Target, 5-formyltetrahydrofolate cyclo-ligase from Erysipelothrix sp.: MDKLAIRKLMYERRENLKNRDVLDAVILEKAKNISAAHQTIALFYAFNHEVNTVPLISYLLEQGKTVACPVIKAGVMRFMKVESIQDFEMGHFNIMEPVSKIEIDPALFDLIWVPLLAFNNQCYRVGYGKGYYDRFLIQTKGLKVGLAYEVQFIDIAFEDEKDVACDFVVTEVRG

Starting design, a 64-residue minibinder: SVKLSDDEVDHLQDLLKEATGLDYTEEDVYRVMEKYGFNNFLQLHNAILKDDKLVERIKREKQQ

Structure prediction before any mutation:
């Protein structure tokens, strides 16, 4: 099964998911608990049926954490510091992007929450197809945790030599 | 009118190539978006992943 076929399958599963708000509540409590031990956190702004991270962004800022969210510019994903949930604008790829011009050095992250369309037993991911996270994750030694719904699991070896595994994945079932 | 960044166009060109086997220029991407009423990157991106009949039609139209 190739990665395009996996992406199509997972789009269907994720779009048809029932009780998403209940699942998000379970997942986000786990994410809050893991995040408590970390100070400088990379976190995506949810879009396109992802686990709803928006309350998690607000929560971590309220806890005094340094939070940064991704921006893609000229083919490179950078993480820009967030100071308020109000400080976002619609950006490229229809992703909400922080308005801040302050980039956080990848080496400073001690925790990275990683979006995905699919994951396997070895915690490799199928993403949106351009390898942005794979290229970012080699620049940091922080804990790399996938954030997903359990239906996004697939027991297939799809990874190639350029792919970077997460340390583990959190869903409403695992992590 | 629809305005895509260079990164968005590149992504949609790669996705269309993967889905149809054909090479789409930047102009081709915009023509598809206009014809089917897609207003942003995500609408076309998701349509390619969800709607095989649309992808086959886009492919046939490119071959004409």
């Amino acid at each position: 099964m190739d990665k395009l076929a996996i992406r199509k399958l997972m789009y269907e599963r994720r779009e048809n998911l029932k009780n998403r708000d209940v699942l998000d509540a379970v997942i986000l409590e786990k994410a809050k608990n893991i995040s408590a031990a970390h100070q400088t956190i990379a976190l995506f702004y949810a879009f396109n049926h992802e686990v709803n991270t928006v309350p998690l962004i607000s929560y971590l800022l309220e806890q005094g954490k340094t939070v940064a969210c991704p921006v893609i510019k000229a083919g490179v994903m950078r993480f820009m510091k967030v100071e308020s949930i109000q400080d976002f604008e619609m950006g490229h790829f229809n992703i909400m992007e922080p308005v801040s011009k302050i980039e956080i050095d990848p080496a400073l992250f001690d925790l990275i929450w990683v979006p995905l369309l699919a994951f396997n037993n070895q915690c490799y991911r199928v993403g949106y197809g351009k390898g942005y996270y794979d290229r970012f994750l080699i620049q940091t030694k922080g804990l790399k945790v996938g954030l997903a719904y359990e239906v996004q699991f697939i027991d297939i070896a799809f990874e190639d030599e350029k792919d970077v595994a997460c340390d583990f994945v959190v869903t409403e079932v695992r992590g | 009118s629809v305005k895509l960044s260079d990164d968005e166009v590149d992504h949609l060109q790669d996705l269309l190539k993967e889905a149809t086997g054909l090479d789409y220029t930047e102009e081709d991407v915009y023509r598809v978006m206009e014809k089917y009423g897609f207003n942003n990157f995500l609408q076309l991106h998701n349509a390619i992943l969800k709607d095989d009949k649309l992808v086959e039609r886009i492919k046939r139209e490119k071959q004409q």

The binder's first helix runs past the target's A74, G75, H92, F93, Y128 and K130, reaching L4 and R7. Its third helix faces the target's F47, N48 and N94 and the helical stretch bearing K8, Y11 and E15. All structures and effects here come from modelling rather than measurement, and real binding may differ. Every mutation is made in the binder, and each step is compared with the running best, initially the starting design.

What does I48R do? The isoleucine, in the third helix, only grazes target K8.

Prediction: The mutation is computed to be strongly unfavorable, and the model cannot place the binder reliably. So marginal a contact does not explain this; perhaps the isoleucine supports the binder's own fold.

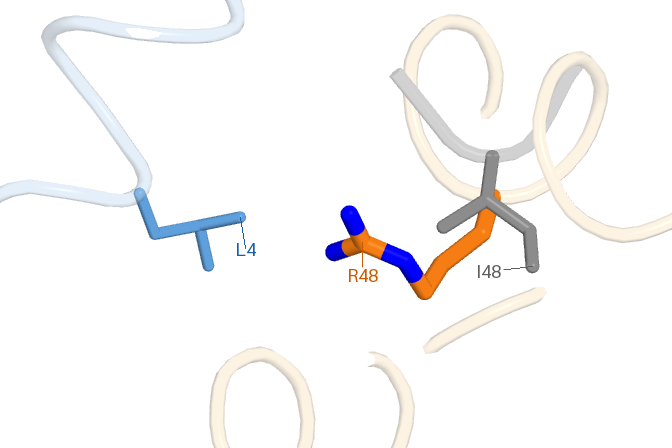
I48R near target L4, with the old side chain in gray, the new one in orange and target residues in blue. Each close-up shows one of several predicted models, with close polar atoms joined by dashes; some don't hold up in repeat predictions, and the text doesn't count them.

How does N46I fare? This third-helix asparagine rests against target Y11 and hydrogen-bonds to target N48.

Prediction: It is predicted to be highly deleterious. Isoleucine still meets Y11 but cannot form the hydrogen bond, and binder L42 and L49 lose touch with target N48 and K8, respectively. The amide probably helps hold this helix in position.

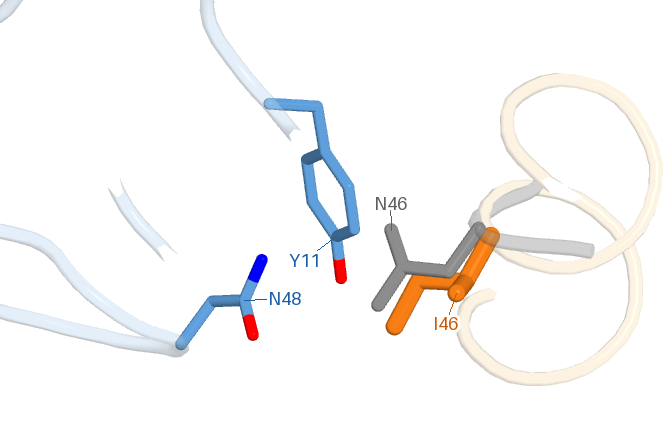
N46I with target Y11 and N48.

What about D7F, in the first helix? The aspartate hydrogen-bonds to the backbone of target A74 and G75 and lies against A74 and F93.

Prediction: The effect is computed to be very unfavorable, with no dependable binding arrangement. A bulky ring without hydrogen-bonding groups is likely a poor substitute for a small carboxylate facing the target's backbone.

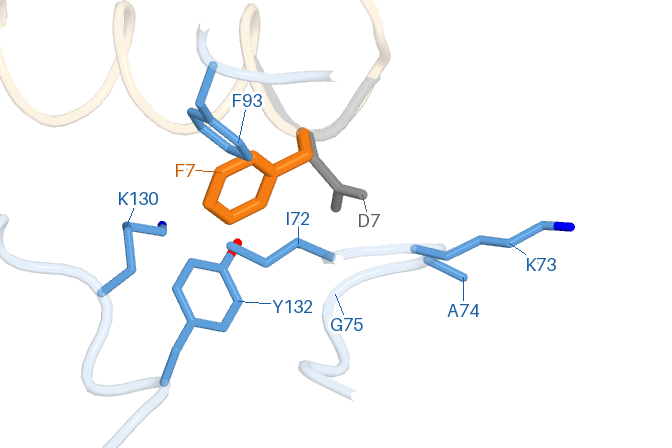
D7F, overlaid on the earlier design's pose, with target A74, G75, F93 and neighbors.

Suppose D7I is combined with H45D? Binder D7 bonds to the target's A74–G75 backbone, while H45, in the third helix, leans on target Y128.

Prediction: Together they are predicted to be deleterious. I7 lies against target I72, H92 and F93 without the backbone bonds, and D45 finds no lasting partner. Binder S5 trades packing on target H92 for a hydrogen bond, while E8 and H11 lose packing on target H92 and Y128, respectively. Either mutation could be responsible.

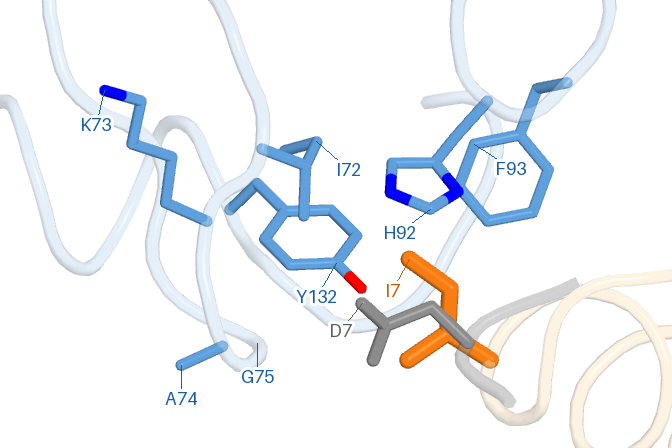
D7I with target I72, A74, G75, H92 and F93.

What follows from D10N with L49I? D10, in the first helix, forms a salt bridge with target K130; L49, in the third, sits against target K8 and Y11.

Prediction: A large unfavorable effect is computed. N10 keeps a hydrogen bond to K130, and I49 retains the leucine's partners, but binder L42 and N46 lose packing on target N48 and Y11, respectively. The missing charge, the branching nearer the backbone, or both may be at fault.

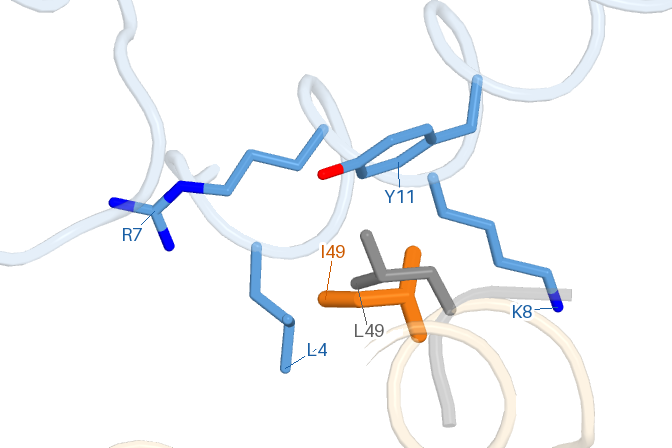
L49I with target L4, R7, K8 and Y11.

And D10A with F41M? Binder D10 pairs with target K130, and F41, in the third helix, touches target F93 and hydrogen-bonds through its backbone to N94.

Prediction: This pair is predicted to be severely deleterious, leaving the binder's placement uncertain. It removes both a charge and an aromatic ring, and their contributions cannot be separated.

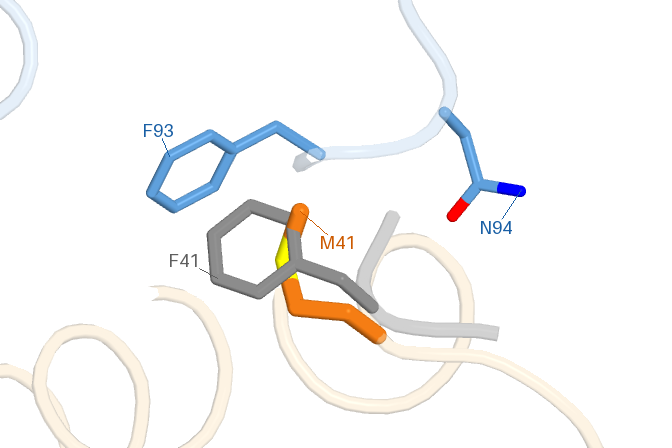
F41M with target F93 and N94.

How do N40H and L49W do together? Binder N40, in a loop, lies against target N94, and L49 against target K8 and Y11.

Prediction: They are computed to be highly unfavorable, and no trustworthy complex emerges. Both side chains grow, so crowding is plausible at either position.

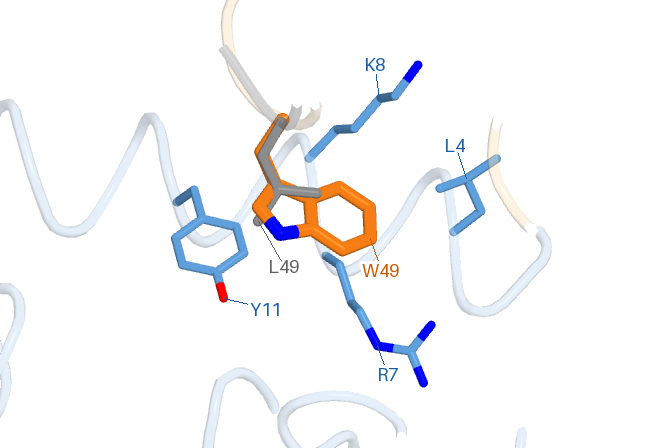
L49W with target L4, R7, K8 and Y11.

What happens with D14R? This first-helix aspartate shares target K130 with binder D10, forming its own salt bridge.

Prediction: The charge reversal is predicted to be strongly deleterious. Arginine hydrogen-bonds to the backbone of target G129 but brings positive charge close to K130, and binder D7 loses its hold on target A74. Repulsion in place of attraction is the likely cause.

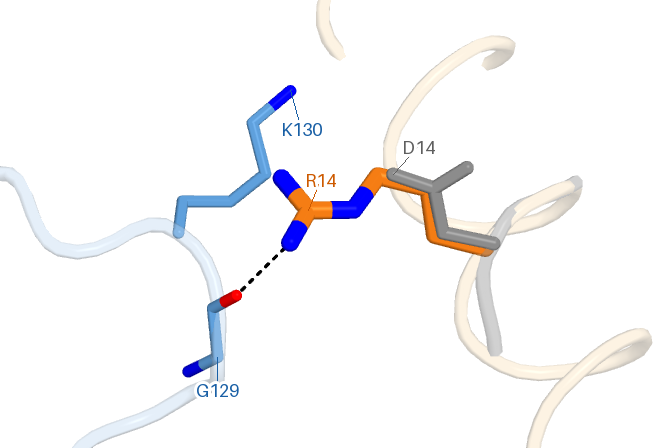
D14R with target G129 and K130.

What is the effect of D52V? The aspartate, in the fourth helix, makes a salt bridge with target K8.

Prediction: The computed result is very unfavorable. Valine makes no persistent contact with the target, and binder E8 loses touch with target H92. The charge pair probably secures this edge of the interface.

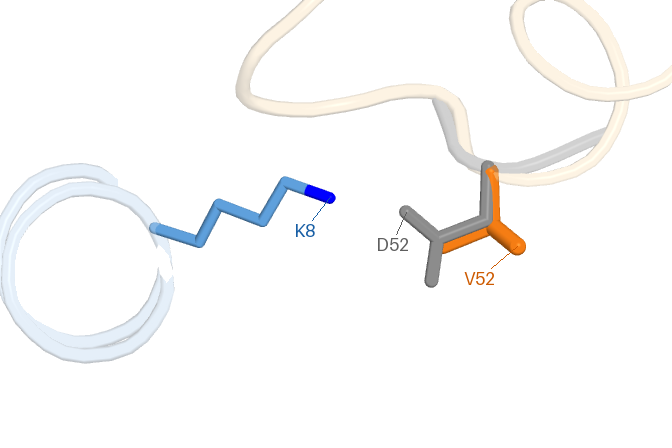
D52V with target K8.

What does L49M do on its own? The leucine is in contact with target K8 and Y11.

Prediction: Methionine is predicted to be deleterious. It keeps Y11 but exchanges K8 for target L4. Binder H45 gains a hydrogen bond to Y11, while N46 and K50 stop packing against that ring. The result suggests that shape matters here as well as hydrophobicity.

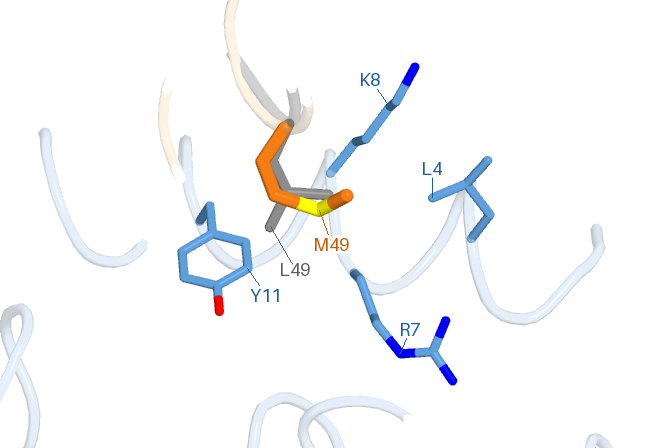
L49M with target L4, R7, K8 and Y11.

How about H11F? This first-helix histidine nestles among target F93, Y128 and K130 and hydrogen-bonds to the Y128 backbone.

Prediction: The mutation is predicted to be neutral and is not carried forward. Phenylalanine touches the same residues without the hydrogen bond, and binder N46 and K50 lose packing on target Y11. Filling the space with a ring may matter more than that bond.

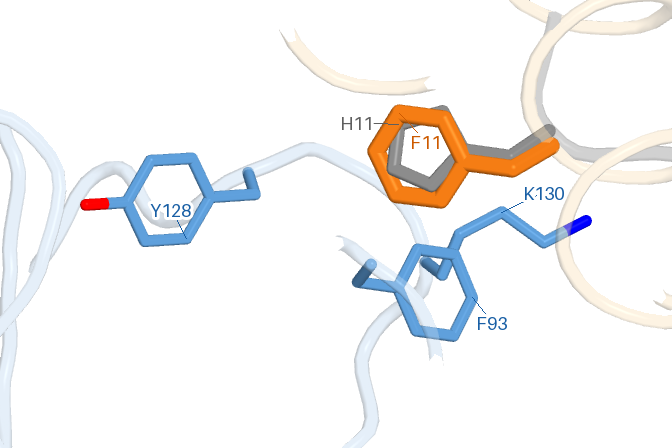
H11F with target F93, Y128 and K130.

What if D7E is paired with E18L, both in the first helix? D7 bonds to the target's A74–G75 backbone, and E18 touches target L4 and forms a salt bridge with R7.

Prediction: The combination is computed to be strongly unfavorable. E7 retains only target F93, and L18 merely brushes L4 and R7. Binder S5 and E8 lose packing on target H92, and L49 on target K8. Glutamate may be too long for the backbone bonds, but the lost salt bridge could also account for the result.

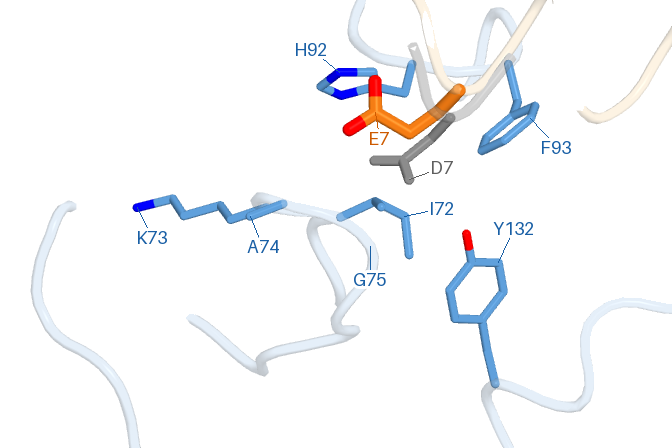
D7E with target A74, G75, F93 and neighbors.

What does H45Y do? The third-helix histidine rests on target Y128.

Prediction: Tyrosine is predicted to be beneficial, and this design becomes the running best. Y45 keeps the packing and adds a hydrogen bond to the Y128 backbone, while binder L49 now also reaches target R7. The longer side chain probably brings its hydroxyl to a partner that histidine cannot reach.

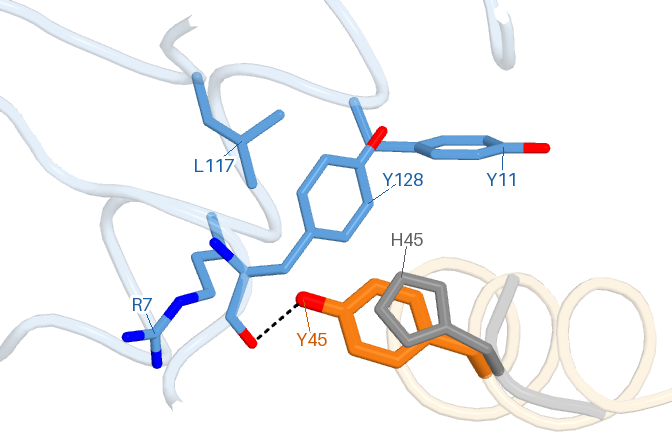
H45Y with target R7, Y11, L117 and Y128.

With Y45 in place, how do E8A and L49Y fare? E8, in the first helix, touches target H92 and F93 and hydrogen-bonds to the F93 backbone; L49 meets target R7, K8 and Y11.

Prediction: The pair is computed to be highly unfavorable. A8 keeps only its packing on F93, while Y49 adds target L4 to the leucine's partners. Binder D7 reaches target I72, and Y45 packs against and hydrogen-bonds to target Y11, but N46 and K50 lose that ring. The gains apparently fail to offset the losses, and neither mutation can be singled out.

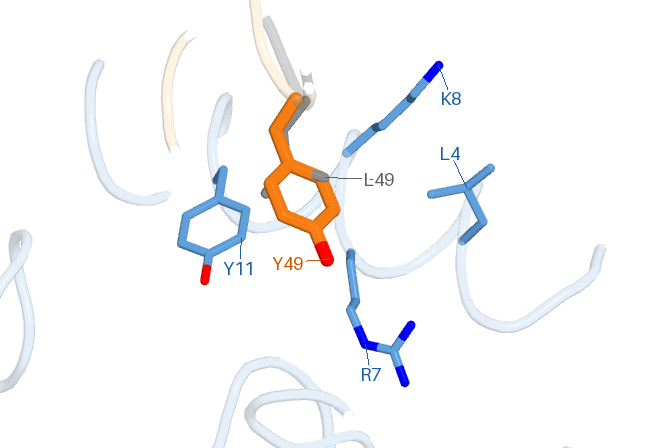
L49Y with target L4, R7, K8 and Y11.

What comes of L15F with E26A? L15, in the first helix, scarcely reaches target L4, and E26, in the second, has no regular target partner.

Prediction: The computed effect is favorable, and both mutations join Y45 in the running best. F15 settles against target L4, while A26 stays out of the interface. The larger ring may close a gap, although alanine could also contribute by stabilizing its helix.

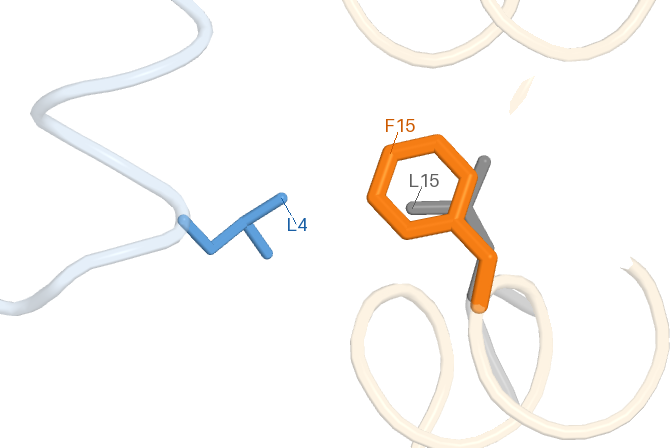
L15F with target L4.

What about S1D with E61D? Neither binder S1, at the amino terminus, nor E61, in the fourth helix, has a lasting contact with the target.

Prediction: These mutations are predicted to be neutral and are not kept. Neither aspartate engages the target, which probably explains why little changes.

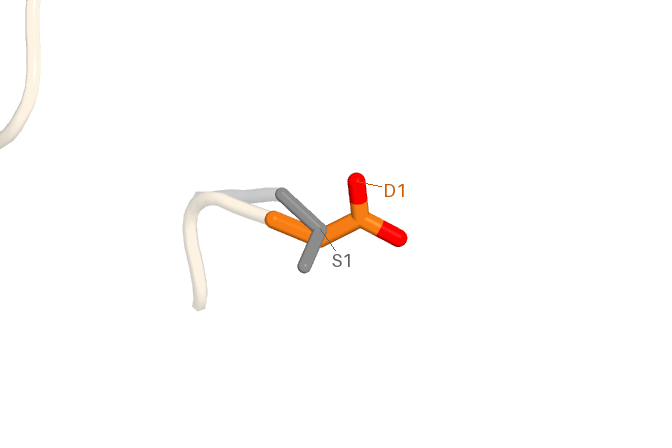
S1D, with no target residue near enough to draw.

The best design overall carries L15F, E26A and H45Y. It is predicted to improve on the start, and its interface is modelled with confidence.

Final sequence: SVKLSDDEVDHLQDFLKEATGLDYTAEDVYRVMEKYGFNNFLQLYNAILKDDKLVERIKREKQQ

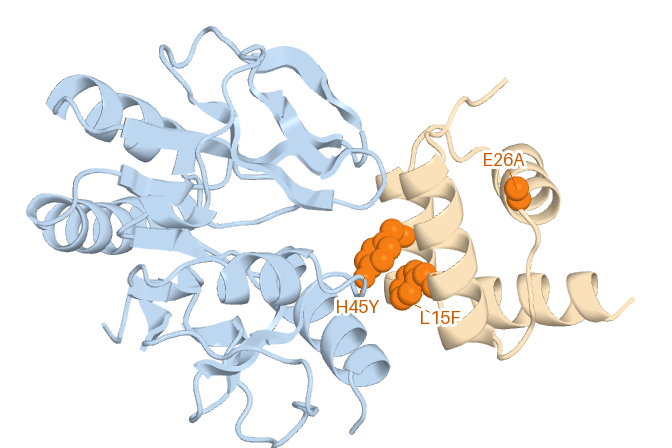
The final complex, with the target in pale blue, the binder in pale orange and side chains that differ from the start as orange spheres.

For this target, the predictions favor acidic binder residues opposite its basic ones, most clearly D14 at K130 and D52 at K8. Binder D10 at target K130 and E18 at target R7 fit that pattern, though they were changed only in pairs. The predictions also favor well-placed hydrogen bonds: binder D7 to the target's A74–G75 backbone, N46 to target N48, and Y45 to the target's Y128 backbone.

For packing, they favor histidine or phenylalanine at binder position 11, leucine at 49 against target R7, K8 and Y11, and possibly phenylalanine at 15 against target L4. Binder E8, N40 and F41 remain beside the target's H92–N94 stretch, as does L42, but their individual importance is unresolved. The changes to avoid, according to the predictions, are positive charge beside target K130, hydrophobic replacements for binder D7, N46 or D52, and arginine at binder position 48.